# Shaping a minibinder against lysine-2,3-aminomutase

The target was a lysine-2,3-aminomutase from Pseudomonadota, possibly just one domain of the enzyme.

Target sequence: MKITADHAWTDALTQISDLGRARGVEVSLHTHFNHPTEITSFVVQASNTLFSRGVMVRNQTVLLRGVNDNSQTLGMLVKRLGDLHIHPYYVYLCDPVLGIEDMRVDVATACRLEKEIRGLTAGYNMPAFVVDAPGGGGKRLVHSYEAYNADSGLVSFAAPAVKRGKLFLYPDPLHTLSPANRQRWFDPETAR

Starting minibinder, 63 residues: GYYVEFNINAQPKDDDDDDSVTFSFRIKVDDKDEVKIKKVAEFLDLGDFKKIVVDVYFGFEDN

Folding the sequences together gives this model.
Amino acid sequence: MKITADHAWTDALTQISDLGRARGVEVSLHTHFNHPTEITSFVVQASNTLFSRGVMVRNQTVLLRGVNDNSQTLGMLVKRLGDLHIHPYYVYLCDPVLGIEDMRVDVATACRLEKEIRGLTAGYNMPAFVVDAPGGGGKRLVHSYEAYNADSGLVSFAAPAVKRGKLFLYPDPLHTLSPANRQRWFDPETAR
Amino acid sequence: GYYVEFNINAQPKDDDDDDSVTFSFRIKVDDKDEVKIKKVAEFLDLGDFKKIVVDVYFGFEDN
Repeated sequence: MKITADHAWTDALTQISDLGRARGVEVSLHTHFNHPTEITSFVVQASNTLFSRGVMVRNQTVLLRGVNDNSQTLGMLVKRLGDLHIHPYYVYLCDPVLGIEDMRVDVATACRLEKEIRGLTAGYNMPAFVVDAPGGGGKRLVHSYEAYNADSGLVSFAAPAVKRGKLFLYPDPLHTLSPANRQRWFDPETAR
Repeated sequence: GYYVEFNINAQPKDDDDDDSVTFSFRIKVDDKDEVKIKKVAEFLDLGDFKKIVVDVYFGFEDN
């Protein structure tokens, strides 16, 4: 029995991929699965269809406090993505923007999770854990920081290819700081 | 109903930072939207790109 799913959107993606290939343009499909439960039977069928048509698919996960900030969930997600021919490209820590502070996961936790899951499958199927270093520092591996100030929550990254000699600061979520240290962020002389 | 949202980001061949082009649209899972597909084809024909990233989000909305 031939299983054929109605895939208007997969047909669209296939056409985009084929058109790009014909013009020498790389086309990459990026999914944004954050939890294994998002991968339904519909997603499985669509992923297999896209794979059979040569569409490149990668996933970007956002580390979300209370959702996927544990090795069992992340490990299962990475394995499911691999089974679907989806490269688990990045695990992102949230940008430090208003409105999502409660969902943010700290750099130290991200480093621990990376250590706990690396080796679960082949190294080329393991995601890079990254921050987007504010101020134009780009994607930086969370475990390659220069310094990590536990009192302020500031993590410094060097990006020599972007700007030699400059350090880019990524602030950890405030909920990981002591009450006293958290209050320092609201000091009127340095208010942000 | 279930939908797929596409966010298309195109990188120019010689400039990665300032000339990125993006747009987005939704397709309901059981629909074919030729207008939106045609816009993507036109997009690919408009510029001298090295890479196009298609971000895909799955969602559900009432009515």

The target's site combined a helix bearing W9, A12, L13, I16, L19 and R23 with a strand running from E26 to H30. The binder's third strand paired with that strand, while its helix and first strand leaned on the target's helix.

Every structure here was computed, and every outcome reflects a prediction about the interface, not a measured affinity. A script chose the edits, all of them in the binder, and each mutant was built on and compared with the running best.

## 1. I52Q

I52Q was a poorer predicted binder than the start. Binder I52, in the third strand, had rested against target V25 and made backbone hydrogen bonds to target E26 and S28. The mutant could not be placed reliably, but a long polar side chain may suit that greasy spot badly.

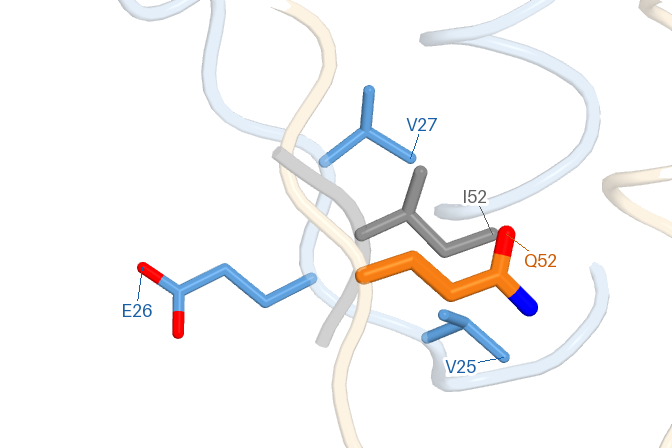
I52Q overlaid on the earlier pose near target V25, E26 and V27, with the old side chain gray, the new one orange and target residues blue. Each close-up shows one of several predicted models, with close polar atoms joined by dashes; the discussion ignores those that don't recur across predictions.

## 2. D45Y, K51F, V53Y, V54N

With D45Y, K51F, V53Y and V54N, the design came out far behind in the prediction. No dependable pose emerged. Plausible costs included binder D45's salt bridge to target R23 and binder V54's hydrophobic contact with target L29.

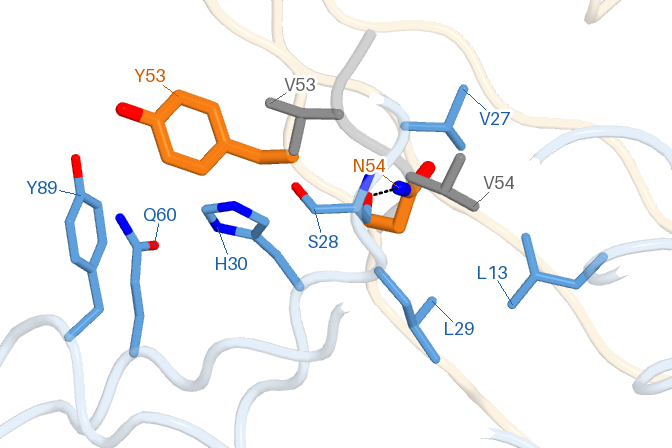
V54N and V53Y near target L13, S28, L29 and H30.

## 3. F49Y

F49Y left the prediction about level and was not kept. This binder loop residue only grazed target V25, with or without the added hydroxyl.

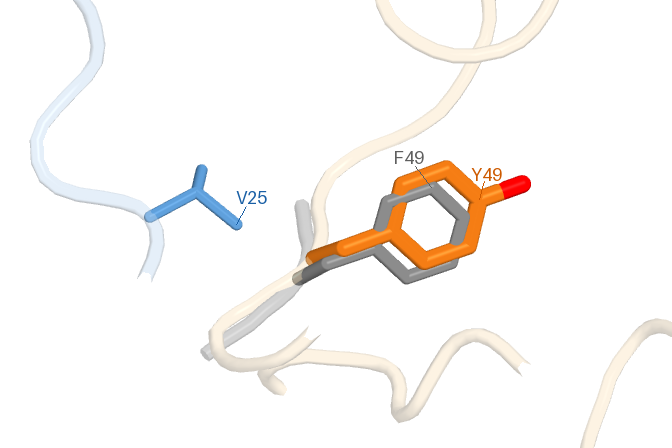
F49Y beside target V25.

## 4. V29E, F49Y

V29E with F49Y made a better predicted binder, which became the running best. Binder loop residue 29 gave up packing on target F42 and merely brushed target A5, while binder F6 and I37 gained contact with target I16. Since F49Y alone had been neutral, V29E probably mattered, perhaps by letting the binder settle against the target's helix.

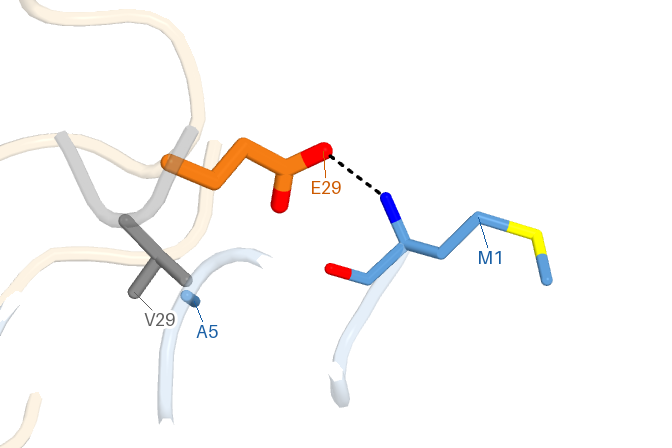
V29E near target M1 and A5, with the old binder overlaid on the new pose.

## 5. E29P, I37M, A41G, V54G

The mutant carrying E29P, I37M, A41G and V54G fell far behind in the prediction. Its placement was uncertain. Binder A41 had touched target L19, and binder V54 target L13 and L29. Glycine removes such packing and can loosen helices and strands, though no edit was isolated.

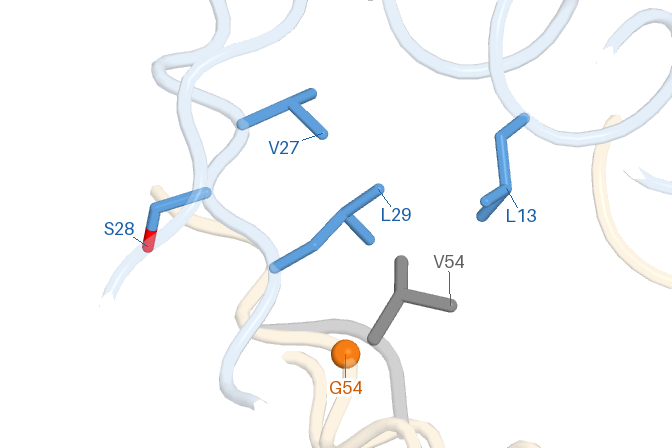
V54G near target L13, V27, S28 and L29.

## 6. I52K, V54I

Pairing I52K with V54I gave a much poorer predicted binder. Again there was no trustworthy pose. Lysine, like glutamine earlier, may have been too long and polar beside target V25, and isoleucine added bulk near target L13 and L29.

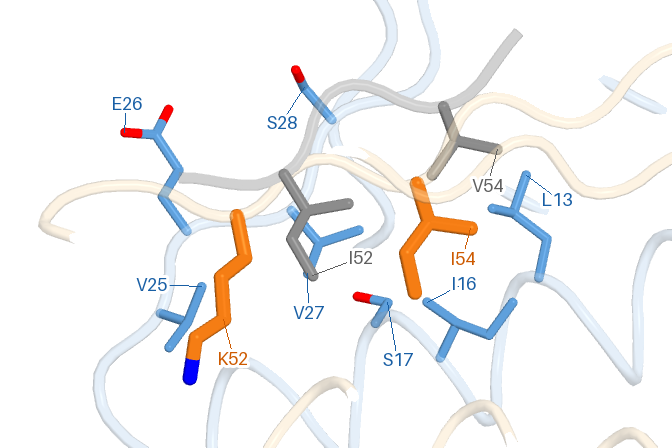
V54I and I52K overlaid on the earlier pose near target L13, I16, V25 and V27.

## 7. D45E, V54I

D45E and V54I together came out behind in the prediction. Binder E45 kept its charge but traded the salt bridge with target R23 for a backbone hydrogen bond. Binder I54 reached target I16, while binder F6 and I37 lost it. The larger side chains may have nudged the helices apart.

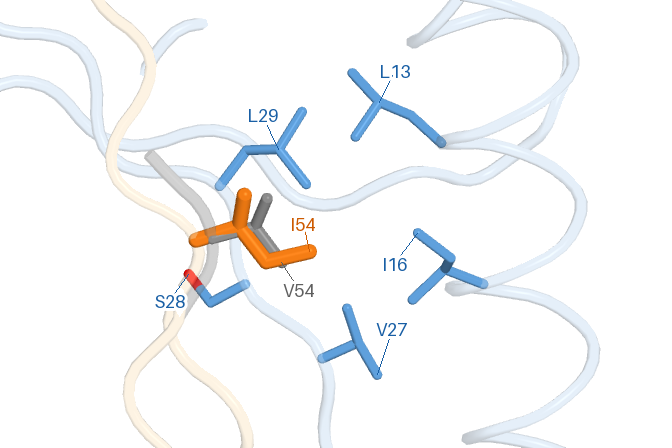
V54I among target L13, I16, V27 and L29.

## 8. F6L, V54M, V56Q, F58L

F6L, V54M, V56Q and F58L produced a far poorer predicted binder. The complex could not be modelled with confidence. Both binder phenylalanines had packed against target W9, and both valines against target L29, so much of the hydrophobic core of the interface was altered at once.

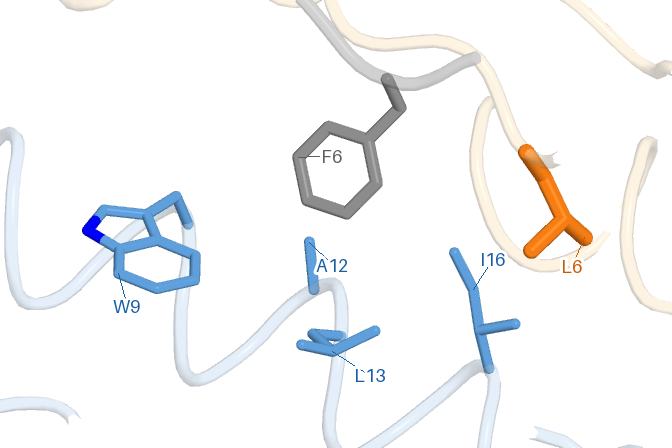
F6L overlaid on the earlier pose near target W9, A12, L13 and I16.

## 9. I52A, D55N

I52A plus D55N came out ahead in the prediction and became the running best. Binder A52 kept the backbone bonds to target E26 and S28 but released target V25, which binder Y49 now covered. Binder N55 still hydrogen-bonded to target H32, and binder I8 and F25 gained target I16. A small residue at 52 may have allowed a closer fit, although D55N could share the credit.

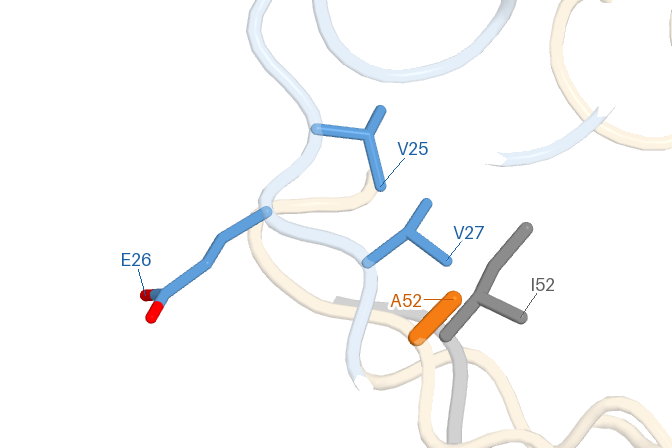
I52A near target V25, E26 and V27.

## 10. A41V, V53T

The prediction put A41V with V53T far behind. Binder residues 41 and 53 still met target L19 and H30, respectively, but binder I8, F25 and I37 lost target I16. Valine may have wedged the helices apart, or polar threonine may have sat poorly against the histidine ring.

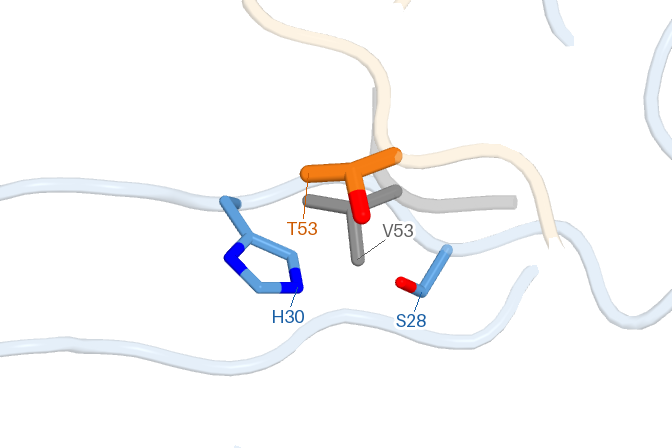
V53T beside target S28 and H30.

## 11. D45A, F58Y

Combining D45A and F58Y yielded a much poorer predicted binder. Alanine could not form the salt bridge to target R23. Binder Y58 swapped packing on target W9 for a hydrogen bond to it, and lay against target K2 and I3. Contacts with target I16 and L19 also thinned, suggesting a shifted fit.

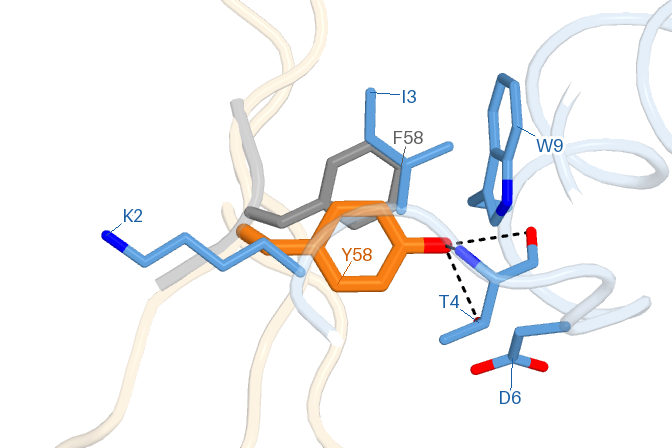
F58Y near target K2, I3 and W9.

## 12. F23L

F23L was a better predicted binder and took over as the running best. Neither side chain at this position in the binder's second strand steadily touched the target, and binder F25 lost target I16. The contacts did not explain the gain.

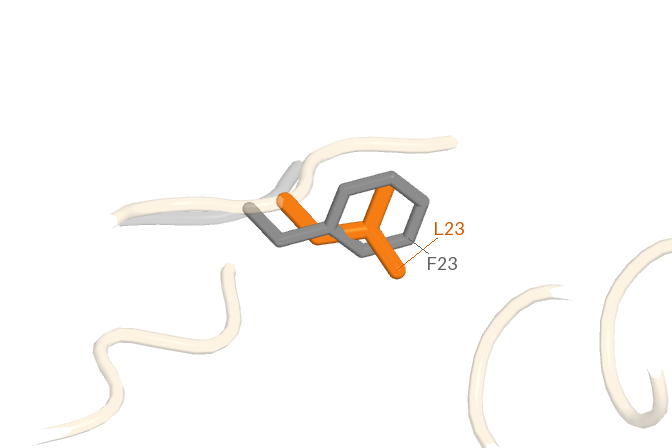
F23L, with no target residue close enough to draw.

## 13. Y2F, F6M, I37L, L44A

Y2F, F6M, I37L and L44A left the design far behind in the prediction. Binder F6 had spanned target W9, A12, L13 and I16, whereas methionine held only L13. Binder L37 hardly reached the target's helix, and binder A44 lost target L19. Weaker hydrophobic coverage was the likely cause.

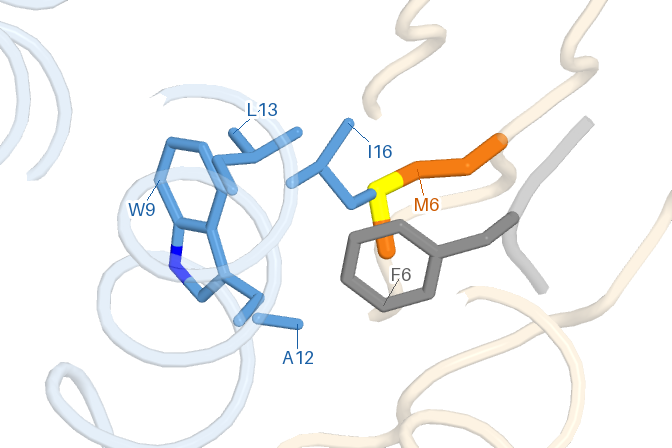
F6M near target W9, A12, L13 and I16.

## 14. Y2K, I37M

Y2K with I37M came out roughly even in the prediction, so the running best stood. Binder residue 2 let go of target K2 and I3, apparently at little cost. Binder M37 lost target A12 but retained Q15 and I16.

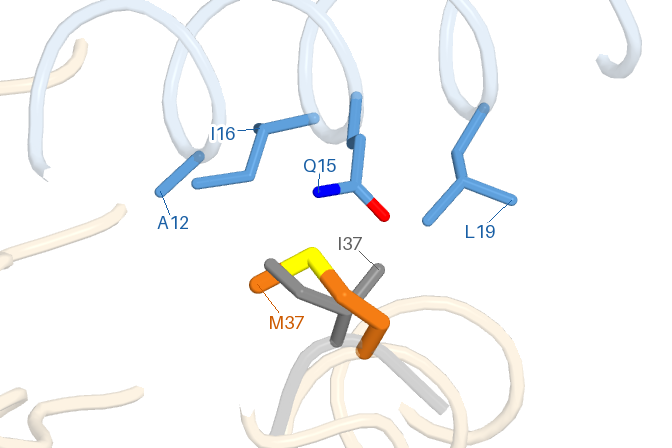
I37M near target A12, Q15, I16 and L19.

## 15. K28Y, D33I, K50R, V53I

K28Y, D33I, K50R and V53I gave a better predicted binder, and all were carried forward. Binder I33 put a hydrophobic helix residue against target A12, where aspartate had made no lasting contact. Binder R50 kept the backbone bond to target E26, binder I53 stayed on target H30, and binder Y28 remained off the interface. D33I was a plausible contributor but was not tested alone.

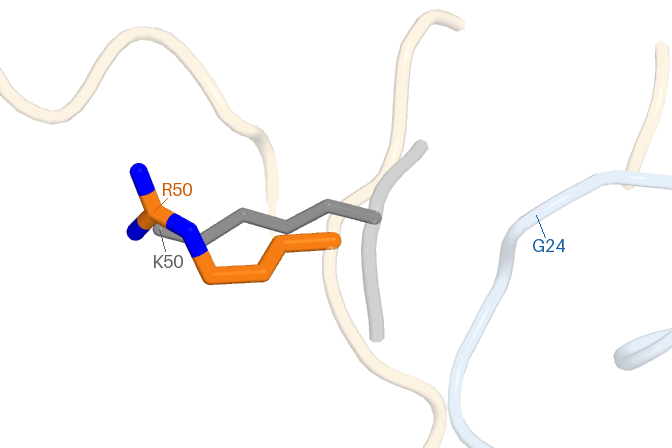
K50R near target G24.

## 16. F6K, I27S, I37V, D45G

A far poorer predicted binder resulted from F6K, I27S, I37V and D45G. No convincing pose was found. The edits put a charge where phenylalanine had met target W9 and L13, shortened a side chain covering target I16, and removed the acid paired with target R23. Any of these could have hurt.

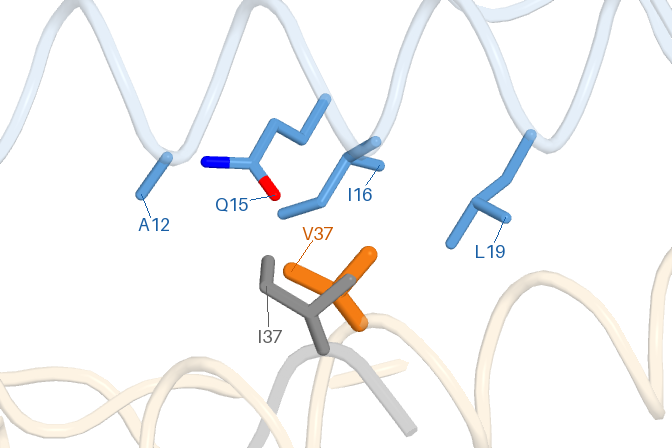
I37V overlaid on the earlier pose near target A12, Q15, I16 and L19.

## 17. F6L

On its own, F6L came out behind in the prediction. Leucine kept target L13 but lost W9, A12 and I16. Being hydrophobic was apparently not enough, and the ring's breadth seemed necessary to span this patch.

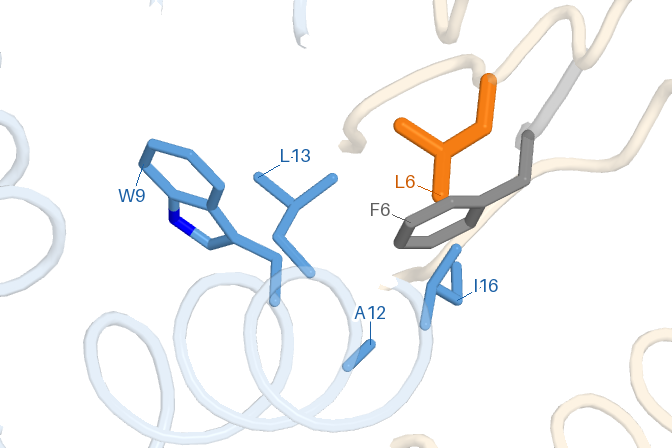
F6L near target W9, A12, L13 and I16.

## 18. I37M, V56I

I37M and V56I made a comparable predicted binder and were not adopted. Binder M37 held target A12, Q15 and I16 but lost L19, while binder I56 added target W9 to its contact with L29. Both positions seemed to tolerate these hydrophobic swaps.

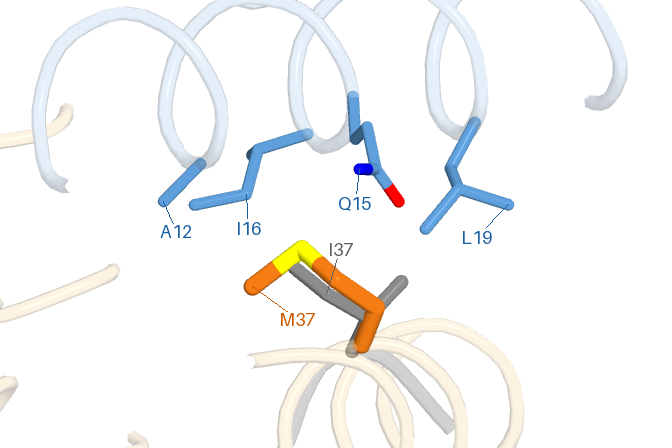
I37M against target A12, Q15 and I16, with L19 nearby.

## What this target wants

The overall best was mutant 15, a far better predicted binder than the start, with a confidently modelled interface. It carried F23L, K28Y, V29E, D33I, F49Y, K50R, I52A, V53I and D55N.

Final sequence: GYYVEFNINAQPKDDDDDDSVTLSFRIYEDDKIEVKIKKVAEFLDLGDYRKAIVNVYFGFEDN

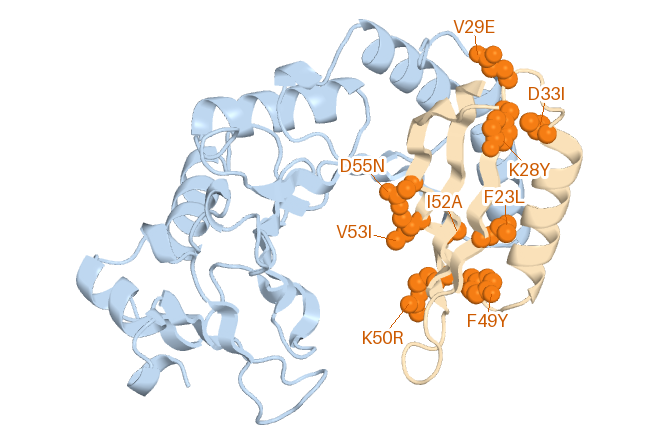
The final complex, with the target pale blue, the binder pale orange and side chains that differ from the start as orange spheres.

The predictions favored hydrophobic coverage of the target's helix. Binder F6 had the clearest support, spanning target W9 through I16. Around it sat binder F58 on target W9, isoleucine at 33 on target A12, isoleucine or methionine at 37 on target I16, and binder A41 and L44 on target L19. Binder D45 supplied the salt bridge to target R23.

They also favored backbone pairing through binder positions 50, 52 and 54, with small alanine at 52, valine at 54, valine or isoleucine at 53 and 56, and asparagine at 55 facing target H32.

The changes to avoid, by these predictions, were losing the ring at binder position 6 and putting a long polar residue at 52. Every mutant altering binder A41, D45, V54 or F58 also fell behind, though always with other edits present, so those warnings are less certain.